The target is a PH domain-containing protein from Aspergillaceae, possibly just one domain of it.

Target sequence: MLYNALIRTHHITSRKKVSALKRAADTHNCFVLLRSGGCPGIMYVESRDMNSVESWVDVVRNLRYKDFQLVSRPGAIIRDDQPGESKPDRRPQSSDIPTLPHVGLSEVESVKEFGSIMEQRGIWQWWRKGMGYLS

Starting nanobody, numbered sequentially along the chain: QVQLVESGGALVQPGGSLRLSCAASGFTLGKGDPRWYRQAPGKEREWVAGMFKSFILISYEDSVKGRFTISRDDARNTVYLQMNSLKPEDTAVYYCNVNGPGSYWGQGTQVTVSS

Co-folded model of the target and the binder:
């Protein structure tokens, strides 16, 4: 079972704060993706352990980013619906977990690139809902 | 000292192909996340394609999917952008960017697609 969260801020530009978030990603065994260098700042965190995601989010809260919003709270990953199926397959399978990204923190400067990564991870609908792009 | 140098930009007709190169020096490309951006006249710079090591992924902006291919040659420390089925809206200055311990940019290479 994978768990994730999504955070929005005004900017992510402080190299000191990003270094702290990178160390926290390693300490808590999280994959973290940041949209840095522009407005809005976006943070995605993922882990096999719910407490790890929550702990990393707490580190973000303590860094006091301007306009911090936890736009998707820590929870089990919500996957996109399968194309062409009338109903989602709800049977649990040991192979439902996608290949886990490497633990650590990565940065992109483009919201479009961030979204493309979310789409390839199979969480496009969850991503758009969190960001407020669904209407 | 890190330097990124793009080359291969040219004037081509619609439907044509180009291959852009970005040669890196002072930095090993295999330790970064290389990507291509472009900036058309009067528009903001936009992301086109990227390689993302942590996900072991290659990503493309929607309007270029199926036409453009990003690749890397670690022996030559070079990243490429193969551009096929070029359209007038692909006209732009193309920039190489590598993100690792810092963010590094080339000076760009001009691609013009004109009938």
């Amino acid at each position: 079972m994978l768990y994730n969260a999504l955070i929005r801020t005004h900017h992510i530009t402080s190299r000191k704060k990003v270094s702290a978030l990178k160390r926290a990603a390693d300490t808590h065994n999280c994959f973290v993706l940041l949209r840095s260098g522009g407005c809005p700042g976006i943070m995605y965190v993922e882990s096999r352990d719910m407490n790890s995601v929550e702990s990393w989010v707490d580190v973000v809260r303590n860094l006091r980013y301007k306009d911090f919003q936890l736009v998707s709270r820590p929870g089990a990953i919500i996957r996109d619906d399968q194309p062409g199926e009338s109903k989602p397959d709800r049977r649990p399978q040991s192979s439902d977990i996608p290949t886990l990204p490497h633990v650590g923190l990565s940065e992109v400067e483009s919201v479009k690139e961030f979204g493309s990564i979310m789409e390839q991870r199979g969480i496009w609908q969850w991503w758009r809902k969190g960001m407020g792009y669904l209407s | 000292q890190v330097q990124l140098v793009e080359s291969g930009g040219a004037l081509v007709q619609p439907g044509g192909s180009l291959r852009l190169s970005c040669a890196a020096s002072g930095f090993t490309l295999g330790k970064g996340d290389p990507r291509w951006y472009r900036q058309a006249p009067g528009k903001e710079r936009e992301w086109v394609a990227g390689m993302f090591k942590s996900f072991i992924l290659i990503s493309y902006e929607d309007s270029v999917k199926g036409r453009f291919t990003i690749s890397r040659d670690d022996a030559r420390n070079t990243v490429y952008l193969q551009m096929n089925s070029l359209k007038p809206e692909d006209t732009a200055v193309y920039y190489c960017n590598v993100n690792g311990p810092g963010s590094y940019w080339g000076q760009g290479t001009q691609v013009t697609v004109s009938s």

All structures and binding outcomes here are computer predictions, not measurements.

## Mutant 1: position 59

Changing Ser59 to Lys in the binder's CDR2 makes the modelled interface deteriorate. Ser59 hydrogen bonds to target Gln120, whereas the lysine mutant cannot be placed reliably on the target. A long, charged side chain may be a poor substitute for a short hydroxyl here, though no contacts are available to confirm this. The starting design remains the parent sequence.

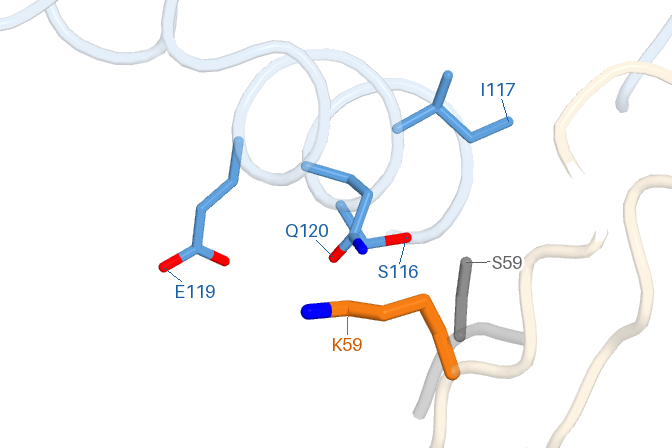
Ser59 to Lys near target Ser116, Ile117, Glu119 and Gln120, with the old side chain gray, the new one orange and target residues blue. Only one of the repeated predictions is pictured each time, with dashes for its possible hydrogen bonds; the discussion ignores those that don't recur across predictions.

## Mutant 2: positions 54 and 55

With Ser54 to Arg and Phe55 to Met, both in CDR2, the modelled interface improves. Arg54 keeps the serine's hydrogen bond to target Ser106 and its backbone pairing with target His102. It also lies against target Phe31, His102 and Gly104 and hydrogen bonds to the backbone of Val103. Met55 retains the phenylalanine's contacts with target Phe31, Ile117 and Arg121 and reaches target Pro101 too.

Both new side chains are long and flexible, which probably lets them follow more of the surface, but their contributions cannot be separated. Both mutations enter the parent sequence.

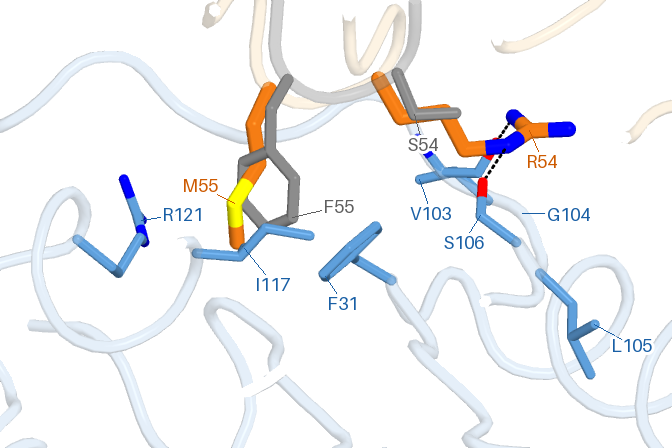
Ser54 to Arg and Phe55 to Met, with target Phe31, Val103 to Ser106, Ile117 and Arg121.

## Mutant 3: positions 54 and 103

Arg54 to Thr is paired with Ser103 to Gln in CDR3, and the modelled interface deteriorates. Thr54 touches only target His102 and makes none of the arginine's hydrogen bonds. Binder Gln103 merely grazes target Glu109, to which the serine was hydrogen bonded.

Nearby, Met55 loses target Phe31, Pro101 and Ile117. Binder Ile56 gains contact with target Pro101, and binder Tyr60 a backbone hydrogen bond to target Ser116, but these apparently fail to compensate. Either mutation could be responsible, and neither is kept.

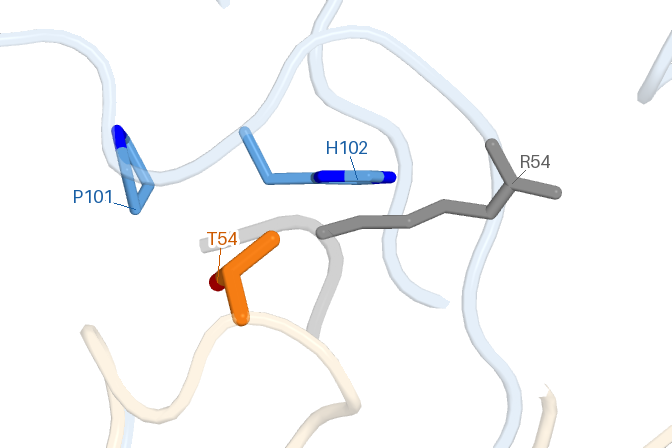
Arg54 to Thr beside target Pro101 and His102, with the old binder laid onto the new pose.

## Mutant 4: position 57

The CDR2 mutation Leu57 to Phe causes the modelled interface to deteriorate. Leucine rests against target Ile117 and Gln120. Phenylalanine keeps Gln120 but exchanges Ile117 for target Pro101, while binder Ile56 picks up target His102. The flat ring may fit the helix surface at Ile117 less well than the branched leucine, which stays in the parent sequence.

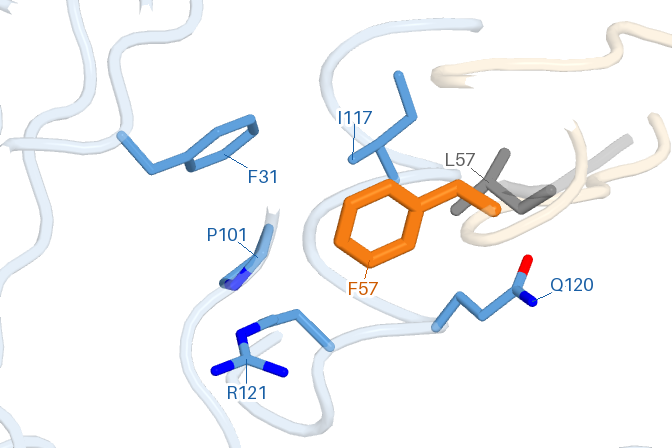
Leu57 to Phe among target Phe31, Pro101, Ile117, Gln120 and Arg121.

## Mutant 5: positions 35 and 52

Combining Arg35 to Gly in CDR1 with Phe52 to Arg in CDR2 makes the modelled interface deteriorate sharply. Arg35 forms a salt bridge with target Glu113, and glycine leaves no lasting contact. Arg52 takes over that salt bridge and touches target Val108, but gives up the phenylalanine's contacts with target Phe31, Leu33, Ser106 and Ile117.

The binder shifts, and Arg54 loses Phe31 and its hydrogen bonds to target His102 and Ser106. Supplying the charge from position 52 seems to come at the expense of a largely hydrophobic patch, although neither mutation is tested alone. Both are dropped.

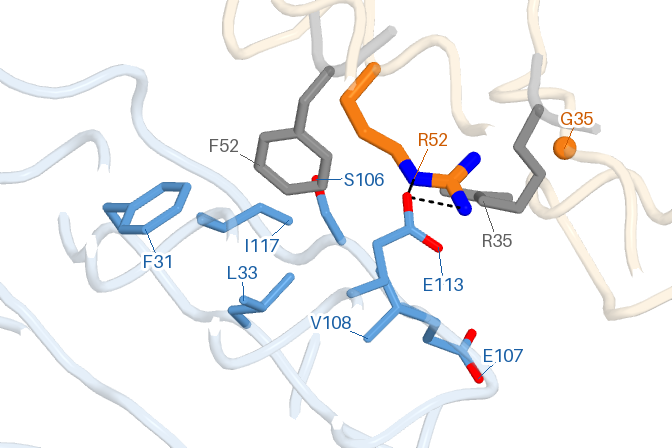
Phe52 to Arg and Arg35 to Gly, with target Phe31, Leu33, Ser106 to Val108, Glu113 and Ile117.

## Mutant 6: positions 55 and 102

When Met55 to Gly is joined by Gly102 to Arg in CDR3, the modelled interface deteriorates severely. No dependable binding arrangement emerges. In the parent sequence, Met55 contacts target Phe31, Pro101, Ile117 and Arg121, while binder Gly102 has no persistent partner. Removing the methionine side chain is the likelier cause, but the added arginine may contribute. The parent sequence is unchanged.

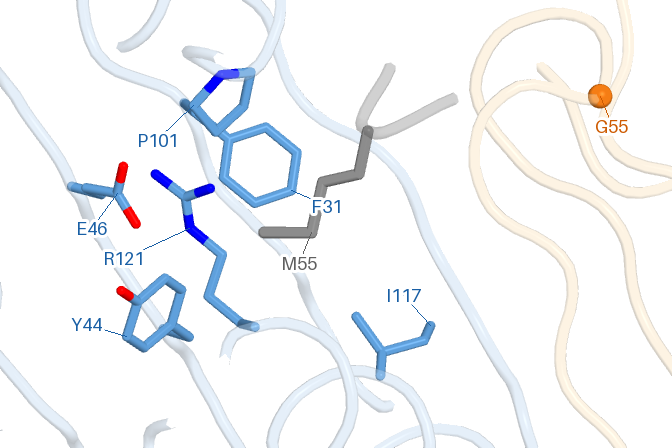
Met55 to Gly near target Phe31, Tyr44, Glu46, Pro101, Ile117 and Arg121, with the mutant laid onto the earlier design's pose.

## Mutant 7: positions 33 and 58

Asp33 to Ser in CDR1 and Ile58 to Leu in CDR2 together make the modelled interface deteriorate greatly. Asp33 only brushes target Ser106, and serine loses that touch. Leu58 keeps the isoleucine's backbone hydrogen bond to target Gln120. Such small contact changes do not explain so large an effect. Neither mutation is carried forward.

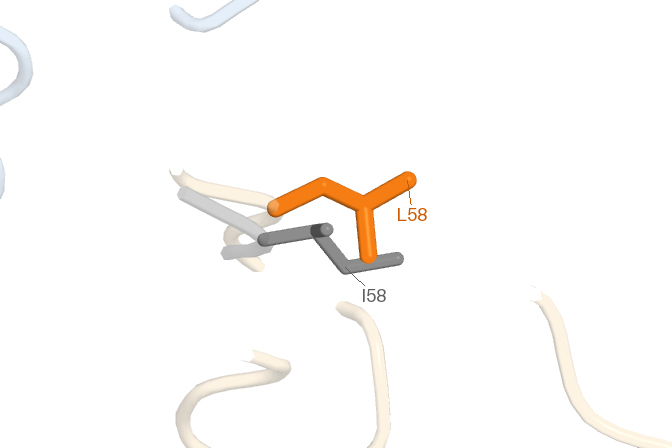
Ile58 to Leu, with no target residue close enough to be drawn.

## Mutant 8: positions 50 and 52

The modelled interface deteriorates sharply with Gly50 to His and Phe52 to Trp, both in CDR2. Gly50 sits just within reach of target Glu113, and Phe52 already lies against target Phe31, Leu33, Ser106 and Ile117. With both enlarged, the binder's position becomes uncertain. Crowding by one or both rings is a plausible reason, and the parent sequence stands.

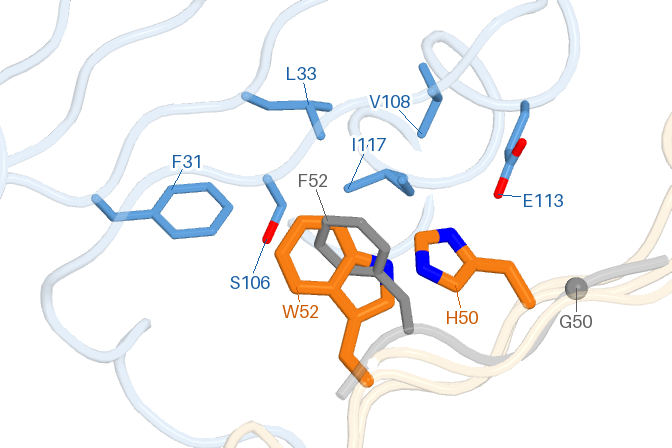
Phe52 to Trp and Gly50 to His, with target Phe31, Leu33, Ser106, Val108, Glu113 and Ile117.

## Mutant 9: position 58

Ile58 to Tyr leaves the modelled interface essentially unchanged. Both residues hydrogen bond to target Gln120 through their backbone, which likely explains why a very different side chain is tolerated. This hints that Asp33 to Ser is the more costly mutation in mutant 7, though leucine is never tested alone. The parent sequence keeps Ile58.

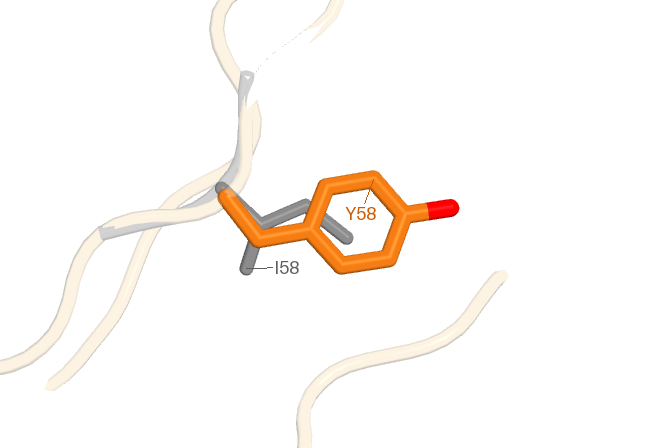
Ile58 to Tyr, with no target residue near enough to show.

## Mutant 10: positions 33 and 35

This mutant carries Asp33 to Trp and Arg35 to Thr in CDR1, and its modelled interface deteriorates severely. It has no well-defined placement on the target. Threonine cannot reproduce the salt bridge between Arg35 and target Glu113, and tryptophan adds bulk where aspartate only skims target Ser106. Either could account for the result, and both are discarded.

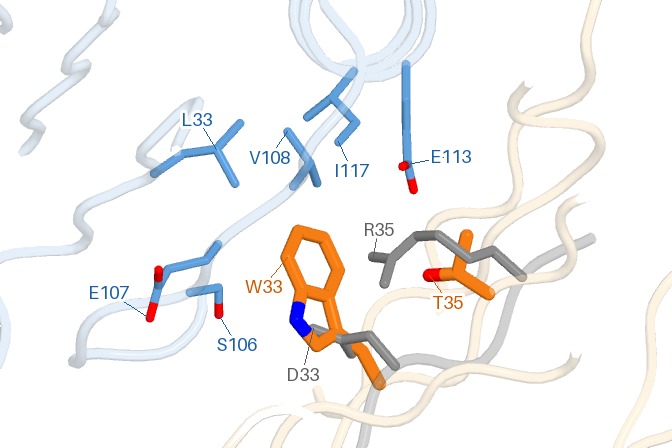
Asp33 to Trp and Arg35 to Thr, with target Leu33, Ser106 to Val108, Glu113 and Ile117.

## Mutant 11: position 101

Changing the binder's Pro101 to Asp in CDR3 improves the modelled interface. Neither residue makes a consistent contact with the target. Elsewhere, framework Tyr37 gains contact with target Ser110, and binder Leu57 loses target Ile117. The contacts do not clearly explain the gain, which might come from altered loop flexibility or added negative charge. Asp101 joins the parent sequence.

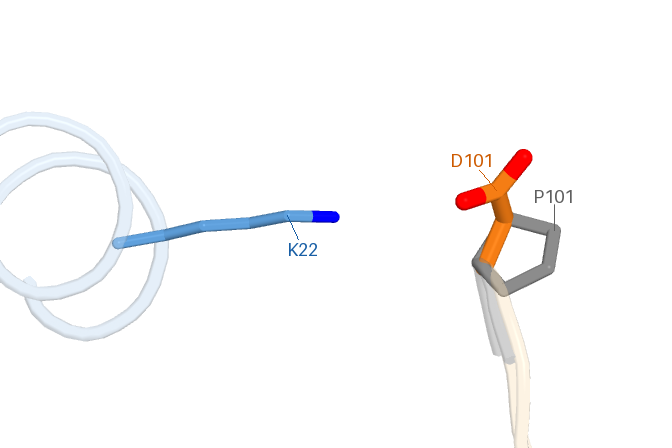
Binder Pro101 to Asp, shown with target Lys22.

## Mutant 12: position 54

With Arg54 to Gln alone, the modelled interface deteriorates. Glutamine preserves the contacts with target Phe31 and His102, the backbone pairing with His102 and the hydrogen bond to Ser106. However, it no longer lies against target Gly104, and it hydrogen bonds to the backbone of His102 and Gly104 instead of Val103. Framework Trp47 also loses its hydrogen bond to target Glu113.

Since much of the network survives, arginine's extra reach or positive charge probably provides its advantage. The parent sequence retains Arg54.

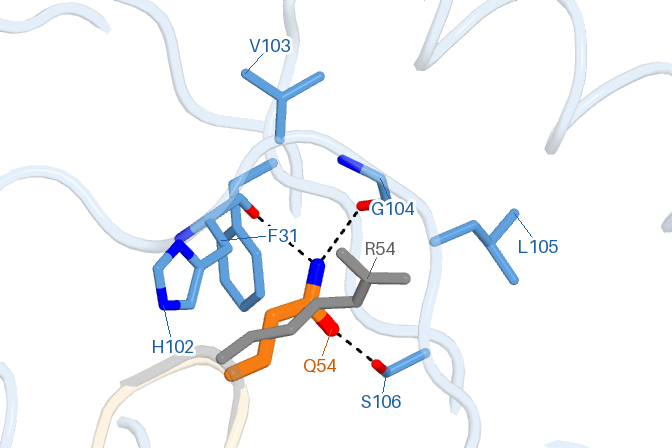
Arg54 to Gln beside target Phe31 and His102 to Ser106.

## Mutant 13: position 52

Phe52 to Leu improves the modelled interface. Leucine keeps target Leu33 and Ile117 while releasing Phe31 and Ser106. Binder Arg54 gains a hydrogen bond to the backbone of target Leu105, and Ser59 gains one to target Gln120. The salt bridge from binder Lys65 to target Glu119 disappears, as does the hydrogen bond from binder Asn99 to the backbone of target Glu107.

A smaller hydrophobic side chain may let CDR2 settle more closely against the target, consistent with the results for the mutants containing Arg52 or Trp52. Leu52 is carried into the parent sequence.

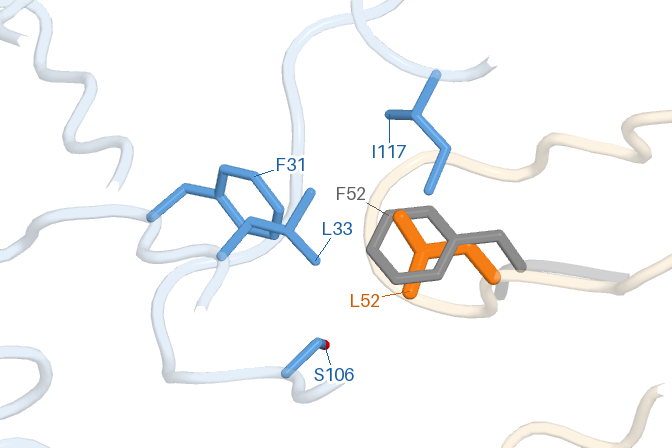
Phe52 to Leu among target Phe31, Leu33, Ser106 and Ile117.

## Mutant 14: position 56

After Ile56 to Gly in CDR2, the modelled interface is about the same. Isoleucine has only marginal contact with target Thr99 and His102, and glycine has none that persists. This side chain appears to contribute little, and the parent sequence stays as it is.

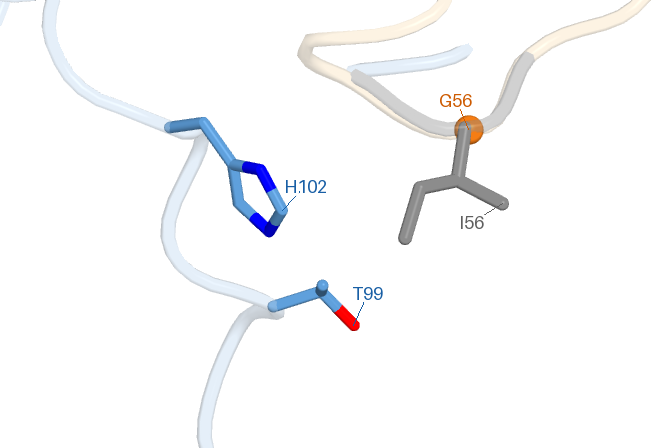
Ile56 to Gly near target Thr99 and His102.

## Mutant 15: position 55

Met55 to Gly, this time on its own, makes the modelled interface deteriorate sharply. The methionine's contacts with target Phe31, Pro101, Ile117 and Arg121 all vanish. Neighboring Arg54 also loses target Phe31, Gly104 and its hydrogen bond to the Val103 backbone.

Binder Arg35 gains a hydrogen bond to the backbone of target Glu107, and binder Lys65 regains its salt bridge with target Glu119, without making up the loss. Met55 thus seems both to cover a hydrophobic patch and to hold Arg54 in place. It remains in the parent sequence.

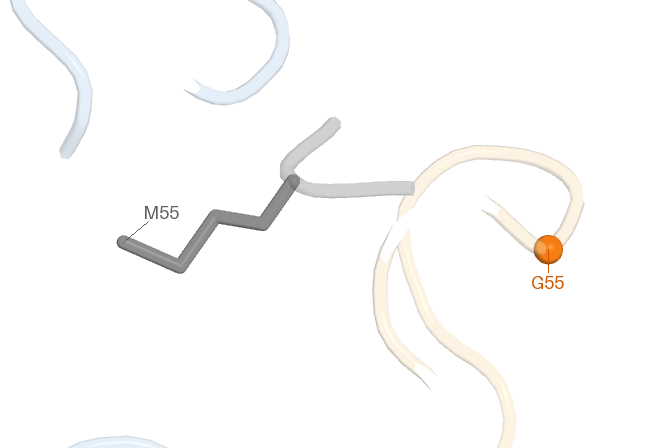
Met55 to Gly, with the old binder laid onto the new pose and no target residue close enough to be drawn.

## Mutant 16: positions 54 and 99

Pairing Arg54 to Val with Asn99 to Leu in CDR3 makes the modelled interface deteriorate. Valine touches only target His102, losing Phe31, Gly104, Leu105 and all the arginine's hydrogen bonds. Leu99 sits against target Val108 and Glu109, whereas asparagine only grazes Glu107 and Glu109. Binder Leu52 also reaches Val108, and Arg35 hydrogen bonds to the Glu107 backbone.

The losses at position 54 probably outweigh these gains, though the separate effect of Leu99 is unknown. Neither mutation is kept.

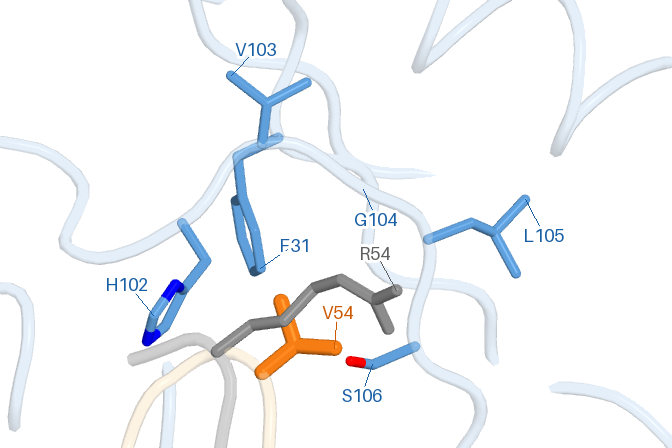
Arg54 to Val beside target Phe31 and His102 to Ser106.

## Mutant 17: positions 54 and 55

With both Arg54 to Val and Met55 to Gly, the modelled interface deteriorates greatly. Neither position stays in contact with the target. Binder Leu57 and Ser59 lose target Gln120, and binder Ser103 loses its hydrogen bond to target Glu109.

New contacts form from binder Lys53 to target His102, Leu57 to target Phe31 and Lys65 to target Glu119, suggesting a rearranged interface. Gly55 alone is already very costly, so valine's share is unclear. The parent sequence is retained.

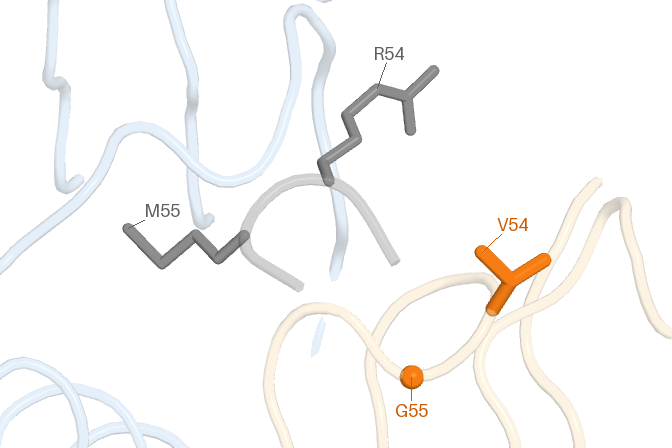
Arg54 to Val and Met55 to Gly, with the old binder laid onto the new pose and no target residue near enough to show.

## What the target wants

The best design overall is mutant 13, which carries Phe52 to Leu, Ser54 to Arg, Phe55 to Met and Pro101 to Asp. Its modelled interface is confidently predicted and greatly improved over the start.

Final sequence: QVQLVESGGALVQPGGSLRLSCAASGFTLGKGDPRWYRQAPGKEREWVAGMLKRMILISYEDSVKGRFTISRDDARNTVYLQMNSLKPEDTAVYYCNVNGDGSYWGQGTQVTVSS

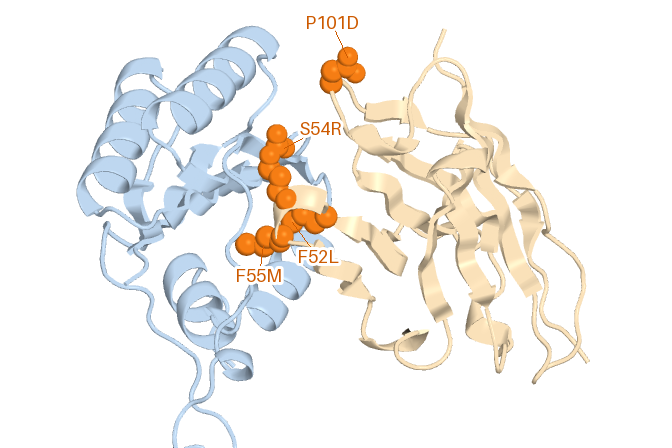
The whole final complex, with the target pale blue, the binder pale orange and side chains that differ from the start as orange spheres.

The predictions favor an interface carried largely by the binder's CDR2. Position 54 does best with arginine, which runs along target His102 to Ser106 and hydrogen bonds to the backbone there. Position 55 needs a substantial hydrophobic side chain, such as methionine, against target Phe31, Pro101, Ile117 and Arg121. Leucine is preferred to phenylalanine at both 52, facing target Leu33 and Ile117, and 57, facing Ile117 and Gln120. Serine suits position 59, where it hydrogen bonds to Gln120.

Outside CDR2, the best model keeps salt bridges from binder Arg35 to target Glu113 and from binder Glu61 to target Lys112. Framework Trp47 lies across target Ser110, Lys112, Glu113 and Ser116, Tyr37 meets Ser110, and binder Ser103 hydrogen bonds to target Glu109. None of these binder residues is mutated alone. Aspartate is favored over proline at binder position 101 for reasons that remain unclear, while 56 tolerates glycine and 58 tolerates tyrosine.

The predictions argue against shortening Arg54, removing the side chain at 55 or putting lysine at 59. On the weaker evidence of paired mutations, they also disfavor replacing Asp33 or Arg35, adding bulk at 50 or 52, and placing a positive charge at 52.